# Mutating a nanobody against a mobilization protein

The surface this nanobody covers is mostly helical, with a short stretch of loop, and mixes charged side chains with aliphatic and aromatic ones. It belongs to a mobilization protein from Gammaproteobacteria.

Target sequence: MTKLQKELEDRLEKLLANRESLLAEIKQVRSAVLDDNPKKHKWLTKMIDDVEELDKYITQHQNRIAGIQQRQKLADNRIKRKQDTKRKILLGAMLEKWIEDKKIDKQIVASGLDDFLIRDSDKDLFNDFFNKESRSKK

Starting nanobody: QVQLVESGGGLVQAGGSLRLSCAASGSTSSIGRMGWYRQAPGKERELVAAINLGIGSTYYADSVKGRFTISRDNAKNTVYLQMNSLKPEDTAVYYCAARDRRTFELYWGQGTQVTVSS

A model of the two together, with the target as the first chain:
Amino acid sequence: MTKLQKELEDRLEKLLANRESLLAEIKQVRSAVLDDNPKKHKWLTKMIDDVEELDKYITQHQNRIAGIQQRQKLADNRIKRKQDTKRKILLGAMLEKWIEDKKIDKQIVASGLDDFLIRDSDKDLFNDFFNKESRSKK
Amino acid sequence: QVQLVESGGGLVQAGGSLRLSCAASGSTSSIGRMGWYRQAPGKERELVAAINLGIGSTYYADSVKGRFTISRDNAKNTVYLQMNSLKPEDTAVYYCAARDRRTFELYWGQGTQVTVSS
């Protein structure tokens, strides 16, 4: 991925340099075209067409680079989300072990979850774990 | 990938003539135009004359109109610059250039010195 992006960036740099040299040629030819000379108008028209064609290639390369960068960002975000989920699972497993080993008061954890959780469906997920008979809602 | 070789430069008196040649070799099938630039000491390189190999049209800088003529060989791999009525201000290194119509790369020759004495 990094090699392809650098290759595209190198090609884009060359295309931009070629565009600059074409624009310098156009500037010189245009300053000489104030006369109504059909041959000079044809020459200028072809040079402008060349810049337009080159701009198509520049845009194509820019779009490919942007696409690579966006896919890279999405992949990094996906990895970050998987790591965050794993951390939460491990913290939860540790807390469950501490409750089992009586290193932390189960009632404090139950009360804290009741305050922390907003949806009743989420609270219901813990009914059997805390062995609470009065926690049922209809 | 394209090599350009200039020849024909030299020393000439004002009012004289020279004919420059530029032979192109290598991957020349996509060369779209060829031309001549010149660079005098302390000045920027400027386009002097050019020919579009597809449509045959030519360009001349105002400073050389009527005195210089660009042409090409029937083989299409060689261009010439006929320089007549030379002036001391034409003194410069003359470079052949070719522009690829597909990649838009600009290829340069080594340059040939033209010196016009008064």

Every structure and outcome here is a computed prediction, not something measured at the bench. Numbering runs sequentially along each chain, without an antibody numbering scheme. Each variant is built on and compared with the template, meaning the best design so far.

## R99K

The predicted effect of R99K on binding is strongly unfavorable. In the template, this CDR3 arginine hydrogen-bonds to target S21, lies against L22 and forms a salt bridge with E25. With lysine, the complex cannot be modelled reliably. The charge is conserved, so arginine's reach and broad hydrogen-bonding head probably matter.

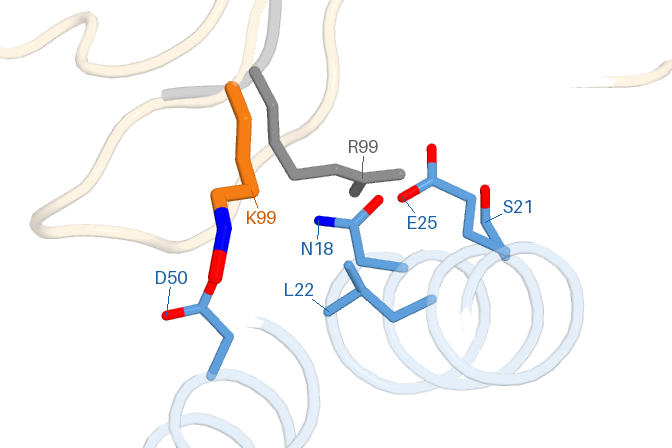
R99K near target S21, L22 and E25, with the old side chain gray, the new one orange and target residues blue. These views use one predicted model apiece and draw its polar contacts as dashes; the discussion ignores those that don't recur across predictions.

## T58G

For T58G in CDR2, predicted binding is essentially unchanged. Threonine only grazes target W43, as does glycine, so this side chain seems to contribute little. The template stays.

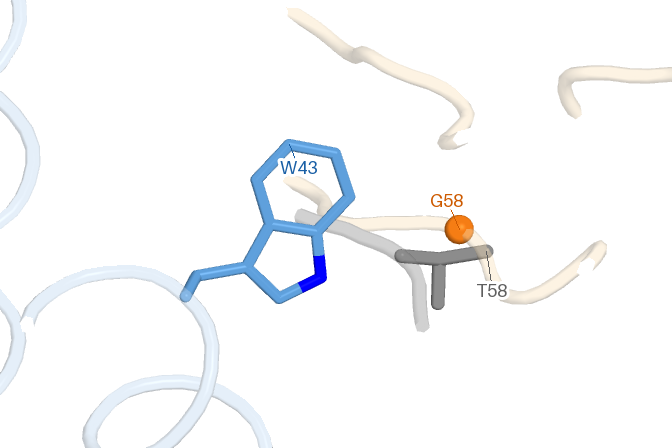
T58G beside target W43.

## N52D

The N52D variant's modelled grip is about as tight as before. The CDR2 asparagine rests against target W43, while aspartate only brushes W43 and K46, forming no salt bridge. A like-charge approach between binder K65 and target K40 also disappears, but there is no net gain and the mutation is dropped.

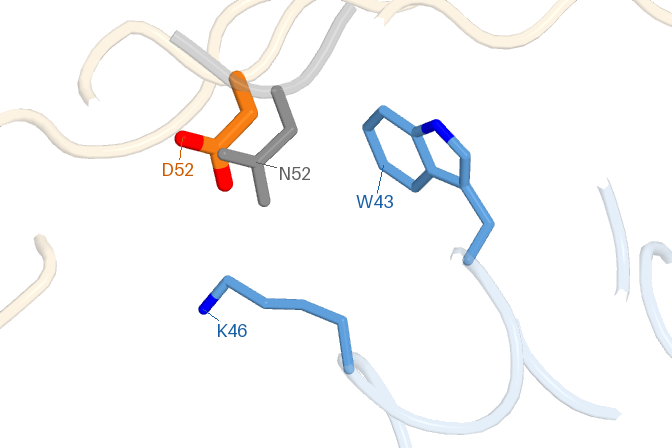
N52D with target W43 and K46.

## S57D and R102H

Together, S57D and R102H are a predicted improvement, and become the template. In CDR2, serine's packing against target W43 gives way to light aspartate contacts with K42 and W43. In CDR3, histidine skims target Y57 just as arginine does. Binder K65 no longer crowds target K40, and binder F104 loses target Y57. An acid near K42 is plausibly helpful, but neither mutation can be credited separately.

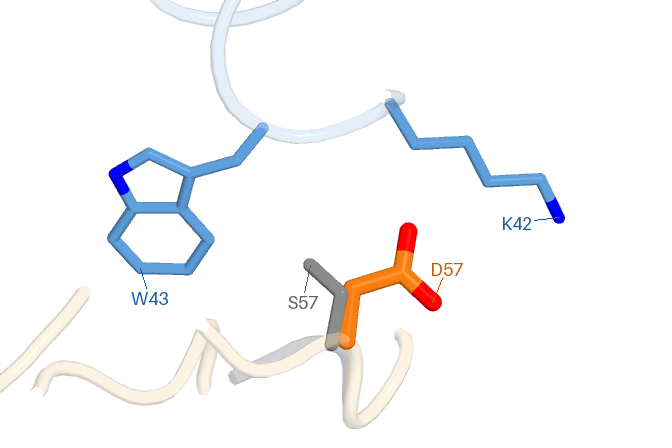
S57D with target K42 and W43.

## D57Y

With D57Y, predicted association is weaker than the template's. Tyrosine spreads across target N37, K39, K40 and W43, making fuller contact than aspartate. However, backbone hydrogen bonds vanish between binder R45 and target Q28, and between binder T103 and target N18. The extra packing apparently fails to offset these losses and the missing negative charge.

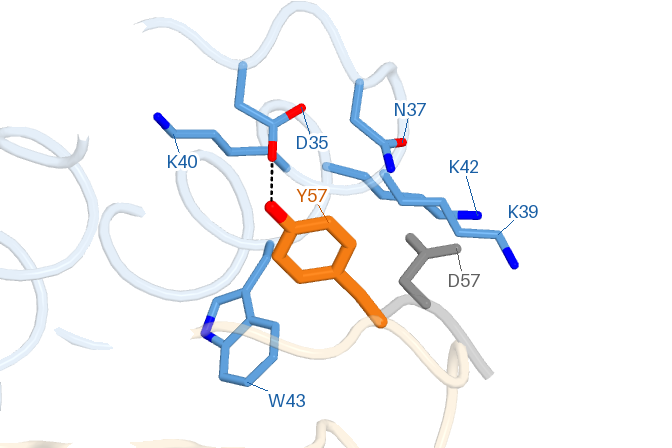
D57Y among target N37, K39, K40, K42 and W43.

## D57N and Y59N

The D57N and Y59N variant is expected to bind far less tightly. It removes the acid near target K42 and the CDR2 ring lying against target V29 and W43, and no dependable complex emerges. Asparagine is a poor substitute for a hydrophobic contact, though either mutation could be responsible.

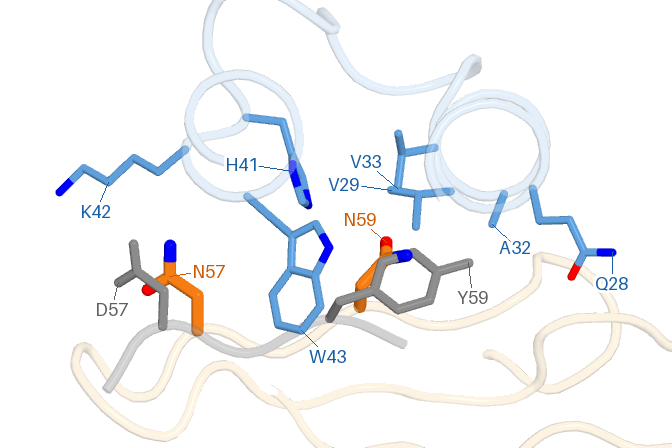
Y59N and D57N near target V29, V33, K42 and W43.

## T103D

The predicted effect of T103D is favorable, so it joins the template. Both threonine and aspartate at this CDR3 position make a backbone hydrogen bond to target N18. That unchanged contact leaves the gain unexplained.

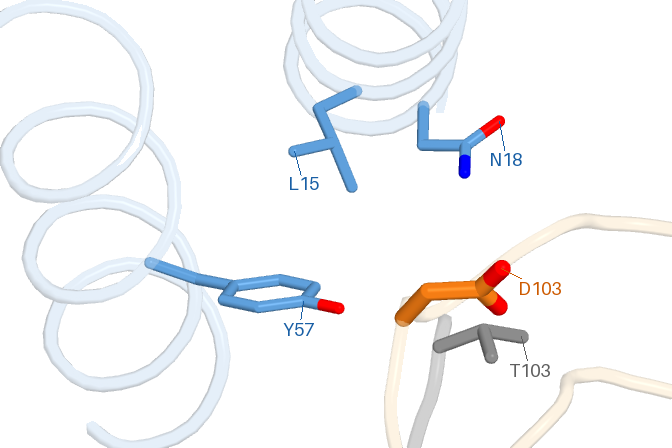
T103D with target L15, N18 and Y57.

## D57Y on the T103D background

For D57Y here, computed binding is weakened. In this template, binder D57 sits against target K42 and W43 and forms a salt bridge with K42. Tyrosine keeps the packing but cannot make the ion pair, and binder Y59 loses target K40. Both backgrounds suggest that charge serves this position better than bulk.

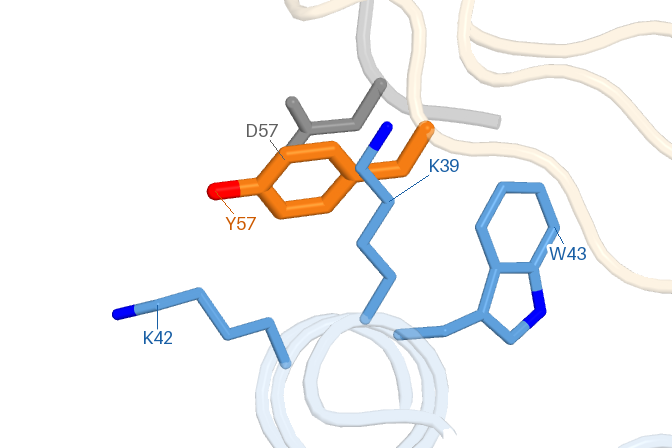
D57Y with target K39, K42 and W43.

## R99S and D103E

With R99S and D103E, the modelled grip is much looser. No trustworthy placement remains to compare with binder R99's contacts to target S21, L22 and E25, or D103's bond to N18. Serine lacks arginine's length and charge, making it the likelier cause, but D103E is not tested alone.

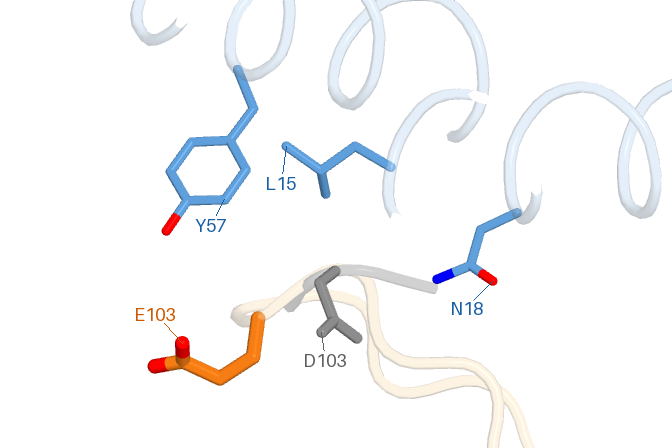
D103E near target L15, N18 and Y57.

## R99K on the T103D background

R99K in this setting is a large predicted regression. Lysine keeps only a faint contact with target L22, losing the E25 salt bridge and the hydrogen bonds to S21's side chain and backbone. Binder R33 also loses its bridge to target D50, and binder F104 leaves L22. A new bridge from binder E105 to target R11 does not compensate. Arginine appears to hold its neighbors in position too.

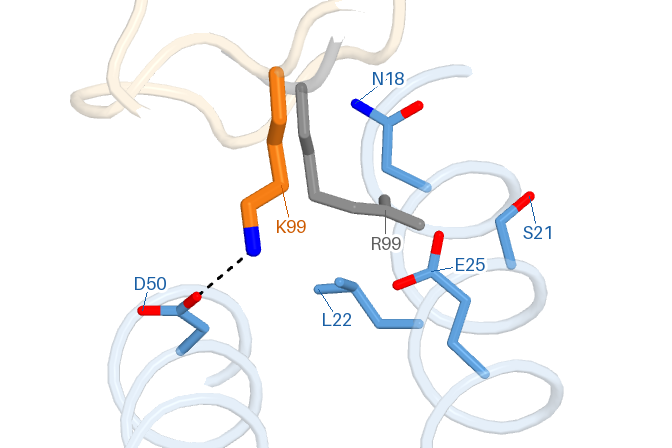
R99K with target N18, S21, L22, E25 and D50.

## D103L

For the binder carrying D103L, predicted association is on par with the template's. Leucine preserves the backbone bond to target N18 and adds packing against target L15 and Y57. The acid is therefore apparently replaceable, but D103 stays.

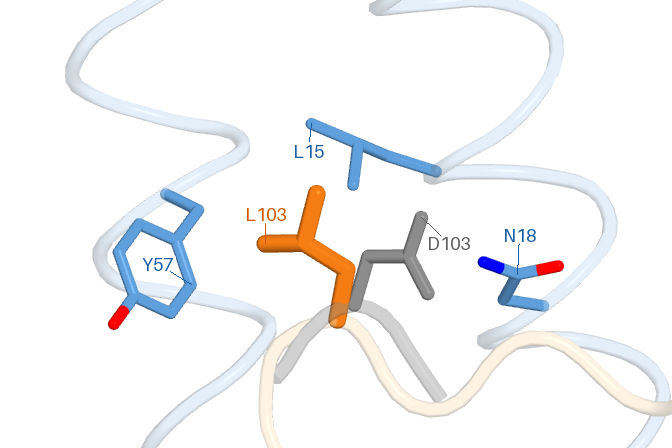
D103L with target L15, N18 and Y57.

## A50F

The A50F variant is expected to bind about as tightly as the template. This CDR2 alanine contacts target W43, and phenylalanine reaches E25 as well. Binder T58 gains a backbone hydrogen bond to W43, while binder D57 loses its packing there. The changes may simply cancel, and alanine is retained.

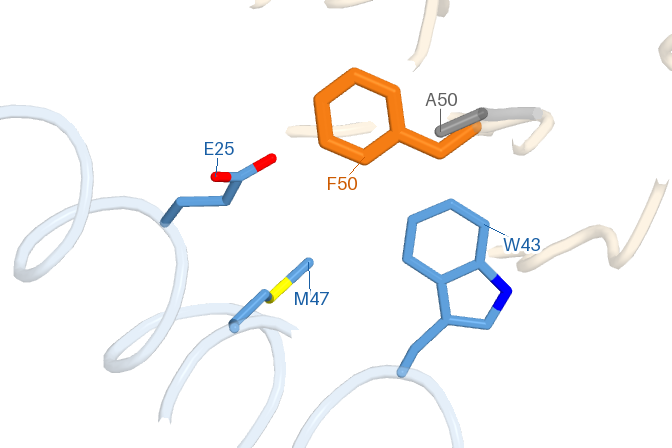
A50F with target E25, W43 and M47.

## R33L

The predicted effect of R33L is strongly unfavorable. This CDR1 arginine bridges target E25 and D50 and leans against W43. With leucine, no credible bound arrangement is found. A hydrophobic side chain cannot neutralize those acids, which probably explains the loss.

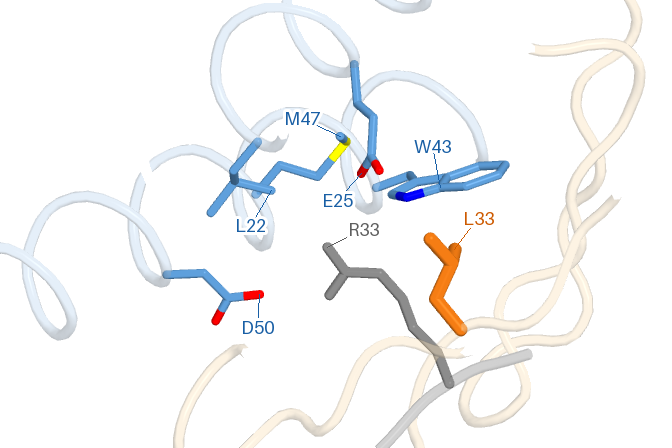
R33L near target E25, W43 and D50.

## D103F

For D103F, computed binding is effectively unchanged, so the template stands. Like leucine, phenylalanine keeps the backbone bond to target N18 and adds contacts with target L15 and Y57. Extra hydrophobic surface here again brings no net benefit.

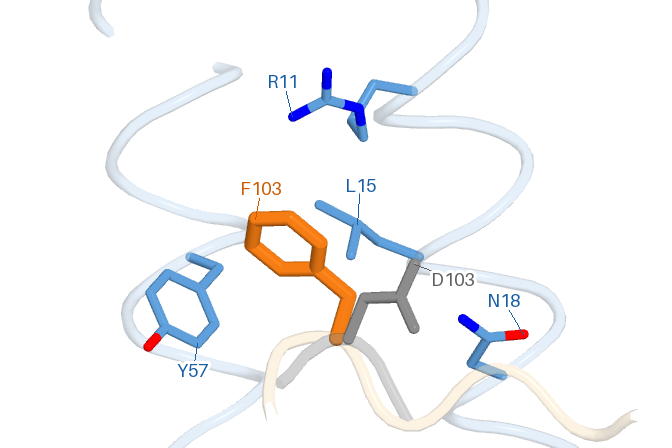
D103F with target R11, L15, N18 and Y57.

## R33K and F104G

With R33K and F104G, the modelled grip is looser. Lysine retains target W43 and the D50 salt bridge but loses E25. In CDR3, F104 covers target L22, D50, E53 and L54, whereas glycine only grazes N18 and L54. Binder D103 gains contact with target Y57, and binder E105 a hydrogen bond to N18, without making up the deficit. Either mutation could account for the decline.

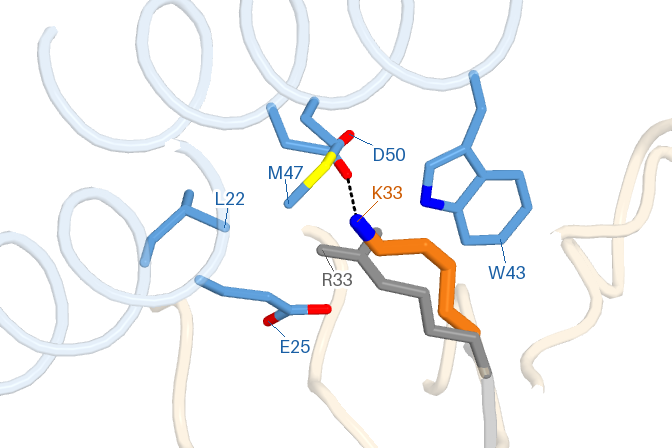
R33K with target E25, W43 and D50.

## T58R and R99D

T58R with R99D is a large predicted regression, yielding no reliable complex. Binder T58 has only a marginal contact with target W43, while R99 engages S21, L22 and E25. Placing an acid opposite E25 is the more obvious liability, although the pair cannot be separated.

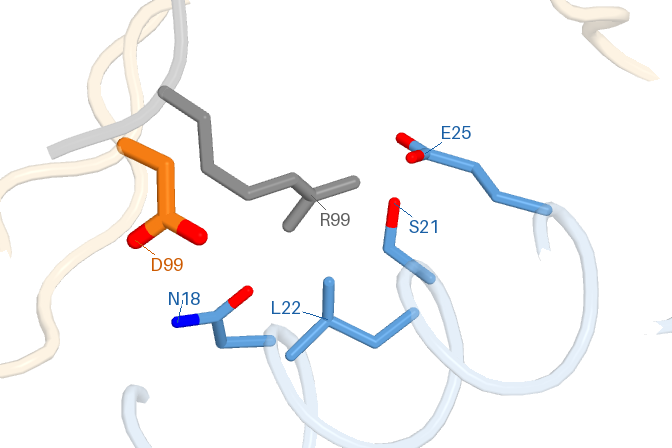
R99D near target N18, S21, L22 and E25.

## Y59I

For the binder carrying Y59I, predicted association is stronger, and it becomes the template. Tyrosine contacts target V29, K40 and W43; isoleucine settles against V33 and W43. In the framework, binder Y37 now meets target Q28, and binder L47 meets V29 and A32. Binder R33 loses its W43 packing, and binder D62 its salt bridge to K40. The smaller hydrophobic side chain may let the framework sit closer.

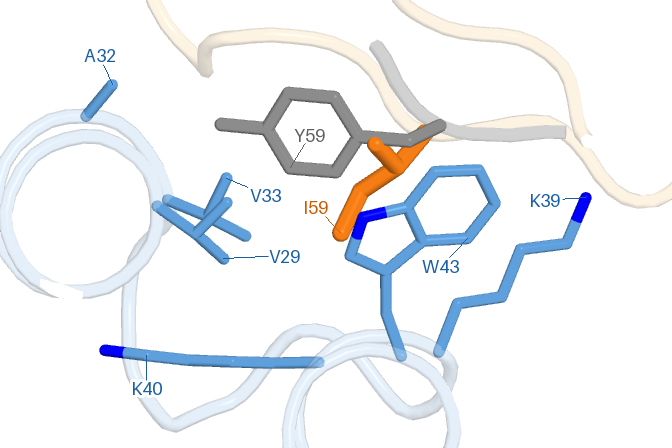
Y59I with target V29, A32, V33, K40 and W43.

## The resulting design

The overall best carries S57D, Y59I, R102H and T103D. Its interface is modelled with confidence, and its predicted binding is far better than the starting nanobody's.

Final sequence: QVQLVESGGGLVQAGGSLRLSCAASGSTSSIGRMGWYRQAPGKERELVAAINLGIGDTIYADSVKGRFTISRDNAKNTVYLQMNSLKPEDTAVYYCAARDRHDFELYWGQGTQVTVSS

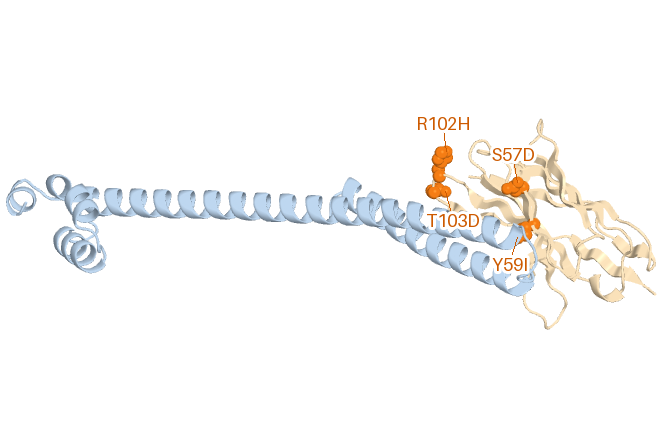
The final complex, with the target pale blue, the binder pale orange and side chains that differ from the start as orange spheres.

## What this target wants

The predictions most clearly favor arginines at binder positions 33 and 99. R33 pairs with target E25 and D50, while R99 engages S21, L22 and E25. Avoid leucine at 33, and even the conservative lysine at 99.

Around target W43, they favor aspartate over tyrosine at binder 57, where it can pair with K42, and isoleucine over tyrosine at 59, facing V33. Binder framework residues Y37, R45, L47 and D62 cover the target's Q28 to L34 stretch. Binder F104 lies over target D50, E53 and L54, and a large hydrophobic residue seems prudent there, though it is never changed alone.

Binder 103 bonds to target N18 through the backbone, with aspartate, leucine and phenylalanine faring alike. Neither added bulk there nor A50F, N52D or T58G improves predicted binding. Overall, the models favor preserving the charge pairs and fitting compact side chains around W43 over simply adding contact area.